# A helical minibinder against ribosomal protein S9

The starting design was a 69-residue minibinder that laid two helices across the β-strands of bacterial 30S ribosomal protein S9.

Target sequence: MAKTKKIDYLYGVGRRKTSQARVRVYHGKGENTVNGKPTNKYFEGDVQTKALAKPFGATETSDKYYYSGRVTGGGKEGQLSALVLALSRALLKIAPEKNRVVLRKLKLLTRDSRVRQRRMVGMGGKSRRKRQSPKR

Starting design: SEEQRKELRRLLRLFLSLEEDFEATYEFYRDDVREGAPKEEIEKDIRQMEKFIDNMERVIREIREVLAQ

Computed backbone of the complex, before any changes:
């Protein structure tokens, strides 16, 4: 089994539609920020505050860690979703086996699979169904 | 064997997770440099990137061991 080195920060990445978020989670107490602003100034409202608290509550880390986040693209709603996913992925790393179960149950690790390859649409050869063997 | 295939899938997922974290660390490093962060913060970013690289190398060695078994 690969042995990972201890990490000073925890990192997470999340995407939602055209929105992207990445977080750096610090051990200890401090102010949560997004794009250089306090999180409650960037995402105002009880719904947003509750959404961002979910990953910390589920992993029982609310008073042990704080974060610096960067969000880009899309609107605030998409950015919020991306940030929640990024936080969930970062906090997962504290206790991966335990936290994966809890975070998946709350659907905080769900991301659209990227395994579905968009295919053949760009080929242009839609009429090639009638193609014959070359020796014909 | 089924045990080898299961272990290879686990190692691949671990490697991809480490690679994603390395990219996030690199992007924070670039932001910190661009924004003139203290030298200590930039050095921490570099150490984090080095840790992810080391961990990815260890996973590759484990993959080789499984394949050679």
């Amino acid at each position: 089994m690969a042995k990972t080195k201890k990490i000073d920060y925890l990192y997470g990445v999340g995407r939602r539609k055209t929105s992207q978020a990445r977080v750096r989670v610090y051990h200890g107490k401090g102010e949560n920020t997004v794009n250089g602003k306090p999180t409650n100034k960037y995402f105002e409202g009880d719904v947003q505050t509750k959404a961002l608290a979910k990953p910390f509550g589920a992993t029982e880390t609310s008073d042990k860690y704080y974060y610096s986040g960067r969000v880009t693209g899309g609107g605030k709603e998409g950015q919020l979703s991306a940030l929640v996913l990024a936080l969930s992925r970062a906090l997962l790393k504290i206790a991966p086996e335990k936290n994966r179960v809890v975070l998946r149950k709350l659907k905080l690790l769900t991301r659209d699979s990227r395994v579905r390859q968009r295919r053949m649409v760009g080929m242009g050869g839609k009429s090639r169904r009638k193609r014959q063997s070359p020796k014909r | 064997s089924e045990e080898q295939r299961k272990e290879l899938r686990r190692l691949l997922r671990l490697f991809l997770s480490l690679e994603e974290d390395f990219e996030a660390t690199y992007e924070f490093y670039r932001d910190d440099v661009r924004e003139g962060a203290p030298k200590e913060e930039i050095e921490k970013d570099i150490r984090q990137m080095e840790k992810f690289i080391d961990n990815m190398e260890r996973v590759i060695r484990e993959i080789r061991e499984v394949l050679a078994q």

On binder helix 1, Phe28 rested among the target's Tyr11, Arg22, Arg24 and Arg70, while nearby acidic residues paired with those arginines. Helix 2 covered the target's Tyr9 and Tyr11 and ran alongside its N-terminal loop. Every structure and binding verdict here came from computation, not measurement.

## The contacts around the target's Tyr11

Step 1 swapped Thr25→Ser into the starting design and boosted predicted binding. Both side chains sat on helix 1 against the target's Tyr11, but with serine the binder shifted and its Phe28 reached target Ser68. Losing a methyl group may have let the helix settle more comfortably. This became the baseline, the best design so far.

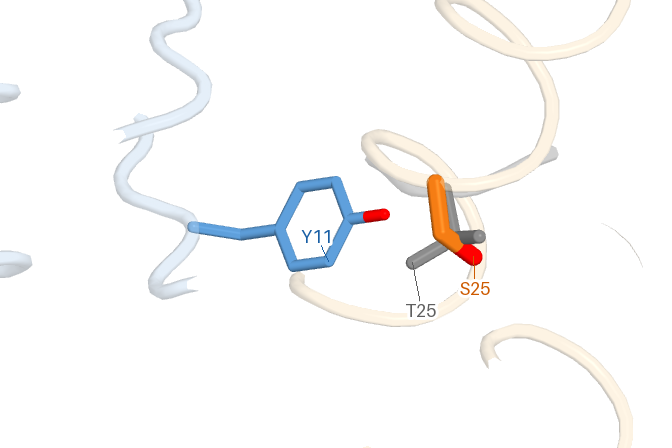
Thr25→Ser beside Tyr11, with the old side chain gray, the new one orange and the target blue. In every panel, a dashed line is a polar contact in that particular model; the discussion ignores those that don't recur across predictions.

With Lys44→Ser and Asp54→Ser on helix 2 in step 2, binding was expected to decrease relative to the baseline. Lys44 had lain against the target's Tyr9, whereas Asp54 had no consistent partner. The variant could not be placed reliably, perhaps because serine was too short to cover the tyrosine, and it was dropped.

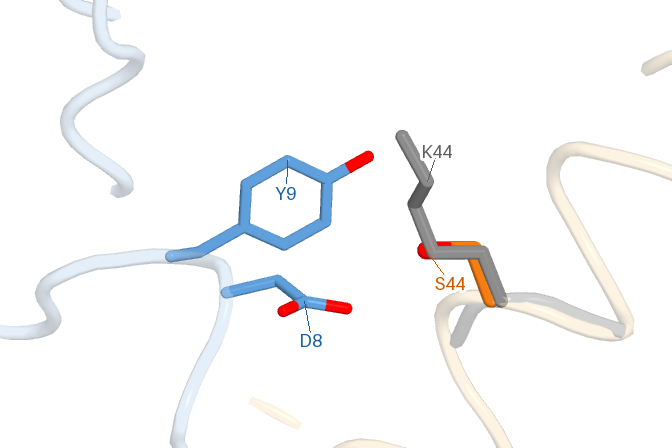
Lys44→Ser overlaid on the earlier pose, near target Asp8 and Tyr9.

Step 3 combined Asp21→Tyr, Asp32→Trp and Asp54→Gln, and computed affinity declined sharply. Asp21 and Asp32 had formed salt bridges from helix 1 to the target's Lys93 and Arg24, respectively. Bulky neutral rings could not replace that charge pairing, which may explain why no dependable binding mode emerged. None of the mutations was kept.

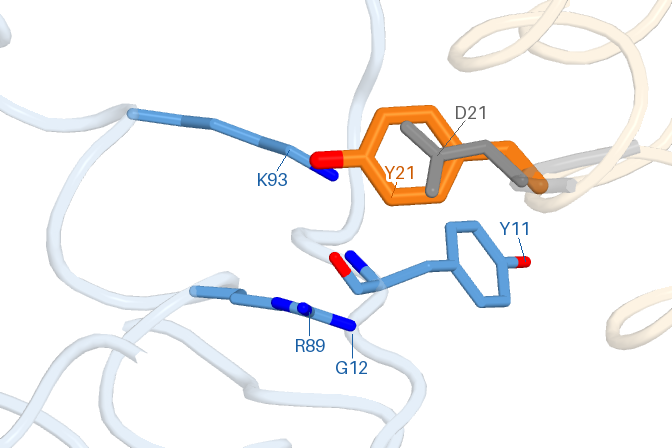
Asp21→Tyr superimposed on the earlier pose, with target Tyr11, Arg89 and Lys93.

## The arginine patch and neighboring Tyr9

Asp31→Glu and Arg34→Glu, made on helix 1 in step 4, were predicted to improve binding. Glu31 kept the salt bridges to target Arg22 and Arg70 and also lay against Arg70, plausibly thanks to its longer reach. Position 34 had no lasting contact either way. The binder shifted, giving up bridges from its Glu27 to Arg22 and its Glu35 to Arg70, so the contacts explained the gain only partly. Both mutations joined the baseline.

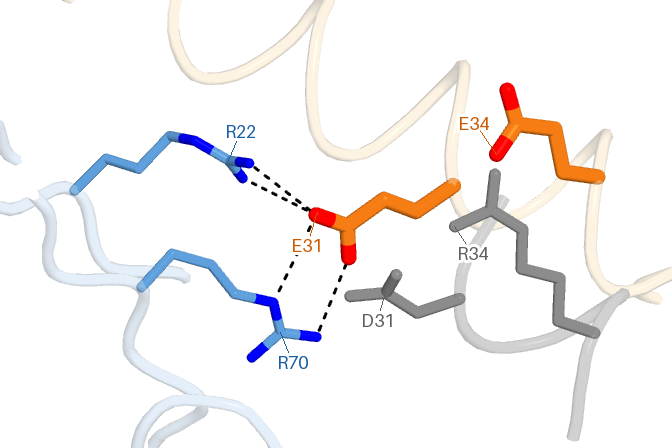
Asp31→Glu and Arg34→Glu, with target Arg22 and Arg70.

When Lys44→Trp and Asp45→Ile were modeled in step 5, the complex was strongly destabilized. Lys44 had touched the target's Asp8 and Tyr9, and Asp45 had paired with its Arg24. Hydrophobic replacements seemed ill suited to this polar patch, and the variant, lacking a credible placement, was discarded.

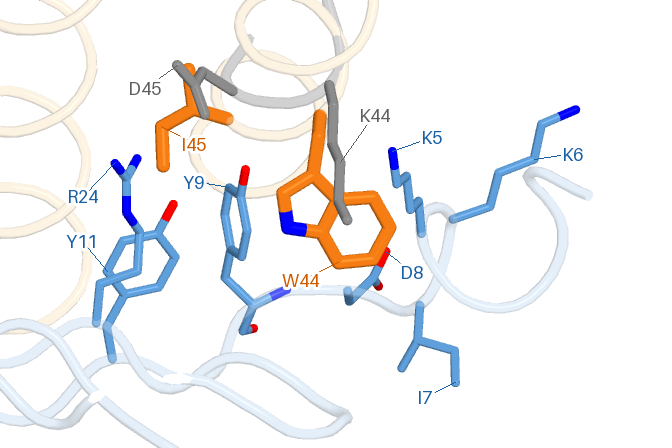
Lys44→Trp and Asp45→Ile on the earlier pose, near target Asp8, Tyr9 and Arg24.

Step 6 made Lys44→Phe alone, and the prediction was that recognition would deteriorate badly. No well-defined complex remained once a ring replaced the lysine beside target Asp8 and Tyr9. That suggested a need for lysine's flexibility or charged tip, and Lys44 stayed.

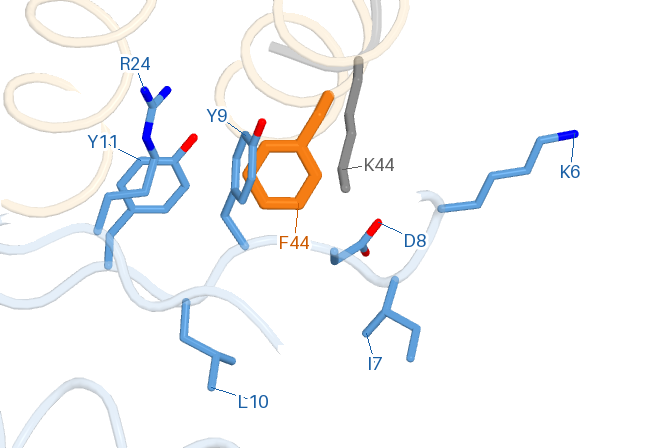
Lys44→Phe overlaid on the earlier pose, among target Asp8, Tyr9, Tyr11 and Arg24.

## Helix 2 and the contact with target Lys93

Introduced together in step 7, Asp21→Asn and Gln48→Glu severely impaired predicted binding. Asp21 had bridged to the target's Lys93, while Gln48 on helix 2 had hydrogen-bonded to its Tyr9 backbone and to Tyr11. Exchanging acid and amide could have disturbed either site, but the model gave no trustworthy arrangement to inspect. The baseline stood.

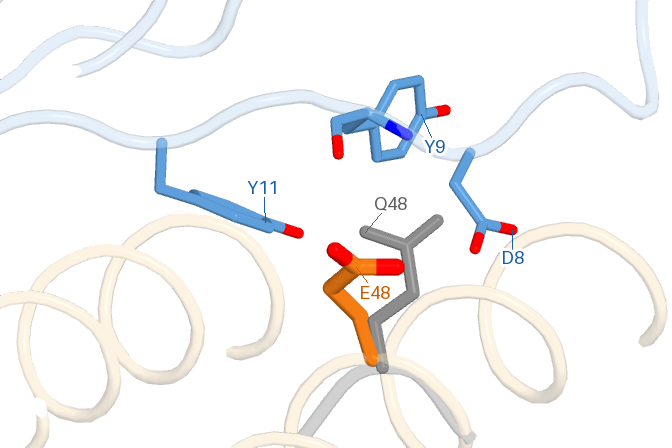
Gln48→Glu laid onto the earlier pose, with target Asp8, Tyr9 and Tyr11.

With Glu27→Tyr, Gln48→Glu and Lys51→Ser in step 8, binding was expected to increase over the baseline. In a shifted pose, Glu48 hydrogen-bonded to target Tyr9, stayed against Tyr11 and gained a salt bridge to Arg24. Binder position 27 moved from target Arg22 to Thr72, and position 51 traded a bridge with target Asp8 for a light brush against Lys5 and Ile7.

Elsewhere, binder Ala24 met target Val13, and Asp21 gained contact with target Tyr11 as Ser25 and Phe28 lost it. Binder Arg13 also approached the like-charged target Arg100. The added acid beside Arg24 may have outweighed these costs, though no mutation could be credited alone. All three were carried forward.

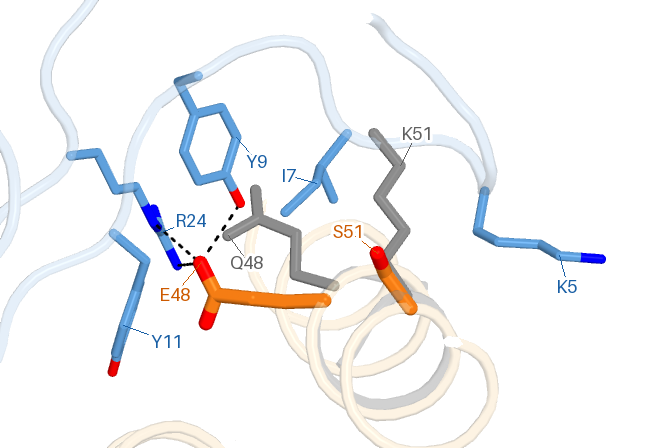
Gln48→Glu and Lys51→Ser, with the old binder laid onto the new pose, near target Lys5, Ile7, Tyr9, Tyr11 and Arg24.

Step 9 paired Asp21→Asn with Lys44→Phe, and affinity in silico fell far below the baseline. Asp21 had still bridged to target Lys93. Lys44, despite lying near the positive Arg24, had hydrogen-bonded to target Tyr26, which a phenylalanine side chain could not do. The pair yielded no reliable pose and was set aside.

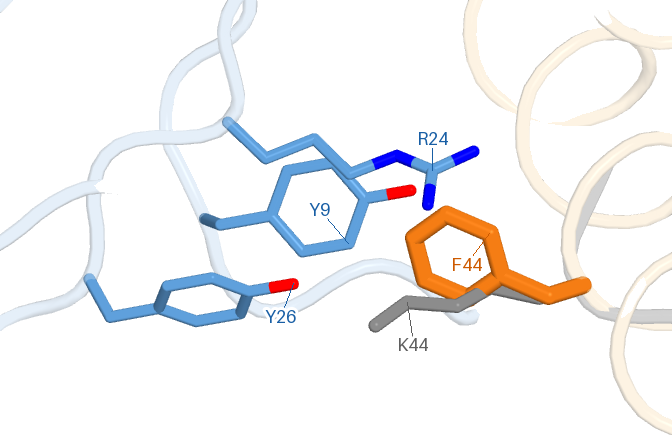
Lys44→Phe on the earlier pose, beside target Tyr9, Arg24 and Tyr26.

Asp45→Gln and Asn55→Leu, both on helix 2 in step 10, were expected to weaken binding greatly. Asp45 had paired with target Arg24, while Asn55 had only grazed Thr4. The lost charge seemed the likelier cause, although the variant's placement was too uncertain to tell. Neither was retained.

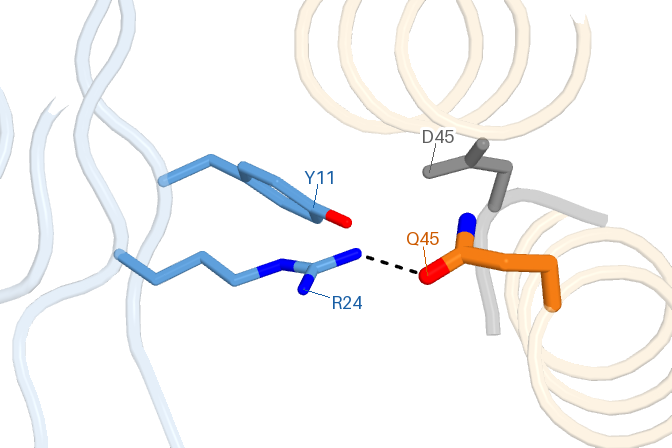
Asp45→Gln, with target Tyr11 and Arg24.

## Along the face of helix 1

When Asp21→Asn was modeled alone in step 11, the complex was markedly destabilized. The aspartate had touched target Tyr11 and paired with Lys93, and its similarly sized but neutral replacement left no convincing pose. The charge apparently mattered in this background, so the baseline was unchanged.

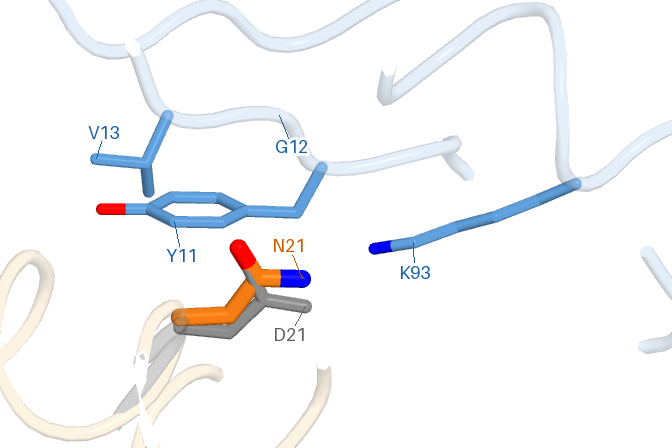
Asp21→Asn superimposed on the earlier pose, near target Tyr11, Val13 and Lys93.

Step 12 made Asp21→Asn together with Glu34→Arg, and recognition was predicted to improve. Asn21 stayed against target Tyr11 without the Lys93 bridge, and neither residue at position 34 held a steady contact. Restoring the original arginine thus turned a large loss into a gain, for reasons the contacts did not reveal. An effect on charge balance within helix 1 was one possibility. Both mutations entered the baseline.

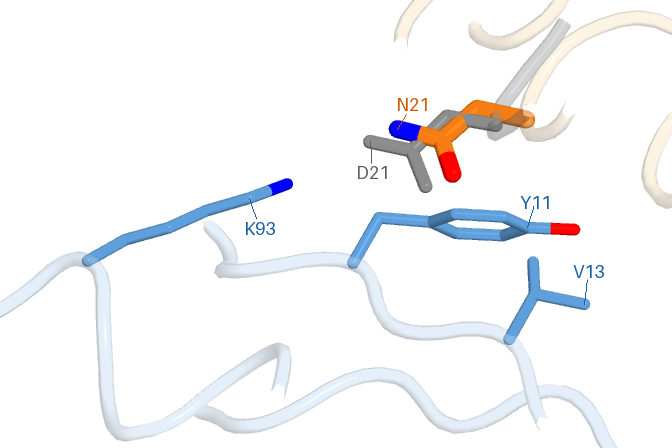
Asp21→Asn, with target Tyr11, Val13 and Lys93.

Swapped into that baseline in step 13, Asn21→Trp and Phe28→Glu drastically impaired modeled binding. Asn21 had rested on target Tyr11, and Phe28 on Gln20, Arg22, Arg70 and Thr72. Glutamate may have lacked the flat surface that stacks well on arginines, or tryptophan may have crowded Tyr11. No clear binding mode survived, and both were rejected.

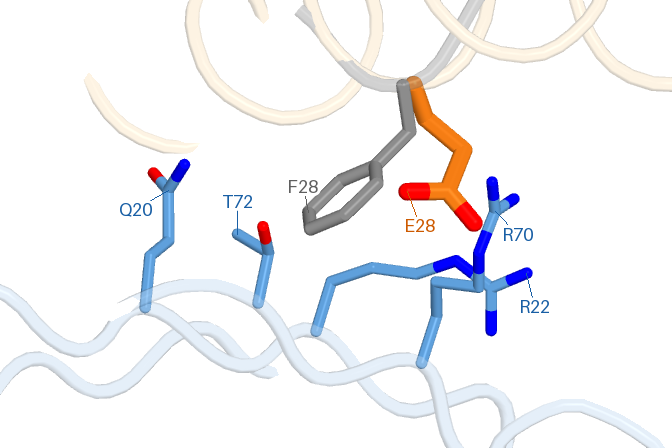
Phe28→Glu on the earlier pose, among target Gln20, Arg22, Arg70 and Thr72.

With Ala24→Asp and Phe28→Met in step 14, binding was expected to drop steeply. Ala24 had sat against target Val13, a likely awkward spot for a charge, and methionine removed the ring beside the target's arginines. Either could have accounted for the failure to settle on the target, and neither was kept.

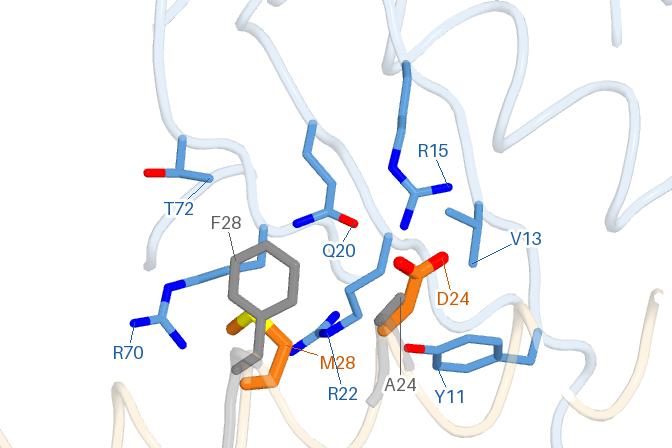
Phe28→Met and Ala24→Asp overlaid on the earlier pose, near target Val13, Gln20, Arg22 and Arg70.

## Where both helices meet the target's tyrosines

Step 15 combined Lys44→Leu, Glu48→Gln and Ser51→Met, and computed affinity declined heavily. The mutations removed the amine bonded to target Tyr26, neutralized the acid paired with Arg24 and added bulk against Ile7. Without a dependable structure their effects could not be separated, and the baseline stayed.

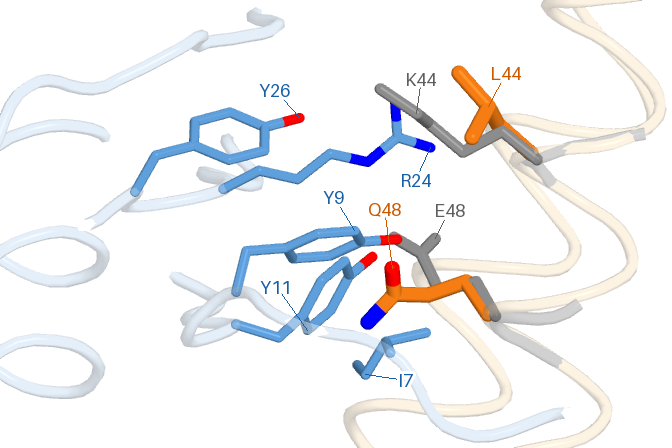
Glu48→Gln and Lys44→Leu on the earlier pose, with target Tyr9, Tyr11, Arg24 and Tyr26.

Ser25→Thr, in step 16, was predicted to impair binding by a wide margin. Ser25 had hydrogen-bonded to target Tyr11 through the backbone. Threonine also bonded to Tyr11, but binder Glu20 lost its bridge to target Arg15. New contacts from binder Phe28 to target Ala21 and from Glu41 to Arg22 evidently did not compensate. As in step 1, the extra methyl seemed to alter how the helix sat, and serine was retained.

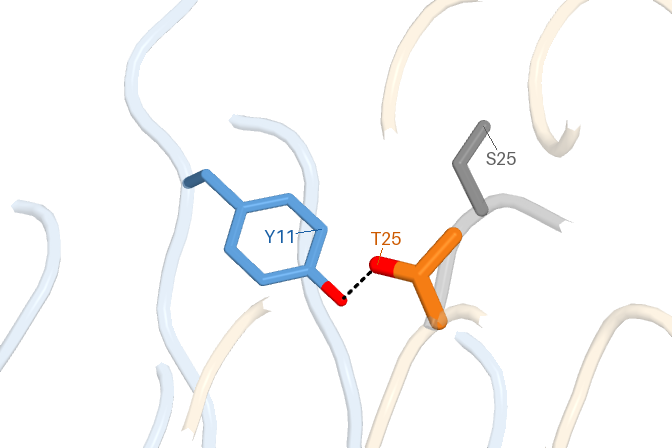
Ser25→Thr beside target Tyr11.

When Phe52→Trp was modeled on helix 2 in step 17, the complex was greatly destabilized. Either ring lay against target Tyr11. Binder Ser25 gained a hydrogen bond to that tyrosine, while Glu20 picked up target Val13 and lost Arg15. The larger ring may have nudged the interface out of register, so Phe52 stayed.

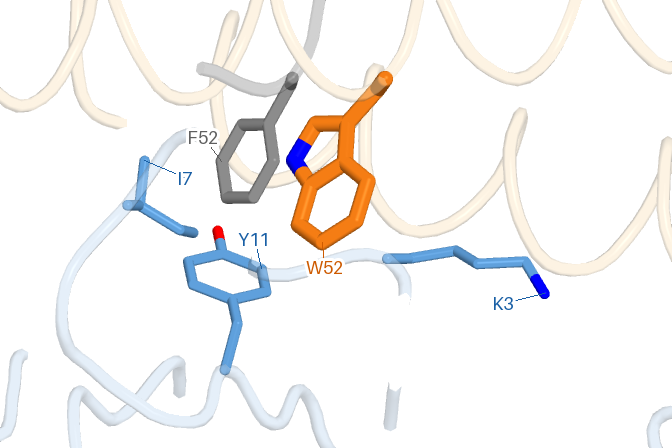
Phe52→Trp, with target Lys3, Ile7 and Tyr11.

Step 18 made Glu48→Gln alone, and recognition was predicted to deteriorate severely. Glu48 had contacted target Tyr9 and Tyr11 while pairing with Arg24, and the amide gave no reliable placement. Since the two side chains are nearly the same shape, this pointed to the charge, although glutamine had served in earlier poses. Glu48 was kept.

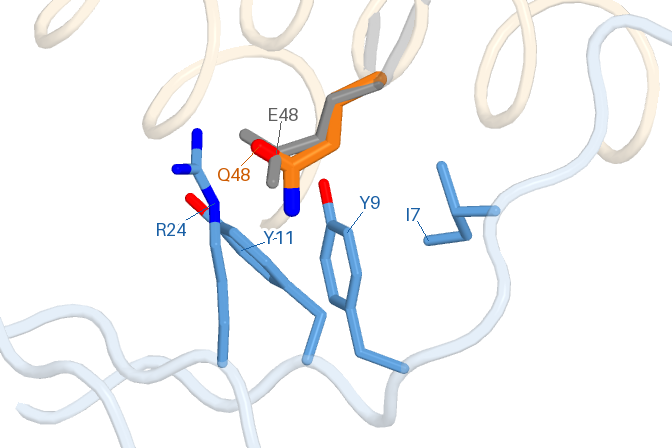
Glu48→Gln laid onto the earlier pose, near target Ile7, Tyr9, Tyr11 and Arg24.

## The interface as a whole

The best design came from step 12 and was predicted to bind far better than the start. It carried Asp21→Asn, Thr25→Ser, Glu27→Tyr, Asp31→Glu, Gln48→Glu and Lys51→Ser.

Final design: SEEQRKELRRLLRLFLSLEENFEASYYFYREDVREGAPKEEIEKDIREMESFIDNMERVIREIREVLAQ

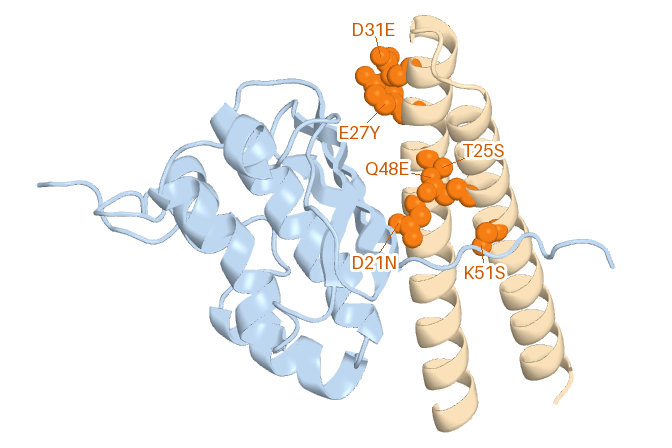
The final complex, with the target pale blue, the binder pale orange and side chains that differ from the start as orange spheres.

The predictions favored a binder that met this target's arginines with acids: Glu20 facing Arg15 and Arg89, Asp32 and Glu35 facing Arg70, and Glu41, Asp45 and Glu48 around Arg24. Between them, they favored phenylalanine at binder position 28 against Arg22 and Arg70, and at 52 against Tyr11. Small residues suited positions 24 and 25, and lysine suited 44, beside the target's Tyr9 and Tyr26.

Single mutations gave the clearest warnings, against extra bulk at binder positions 25 and 52, phenylalanine at 44 and loss of the acid at 48 in the final pose. Replacing Ala24, Phe28, Asp32 or Asp45 also fared poorly, but was tried only alongside other mutations. Asn21 was favored only with Arg34, so the predictions argued against removing that acid on its own.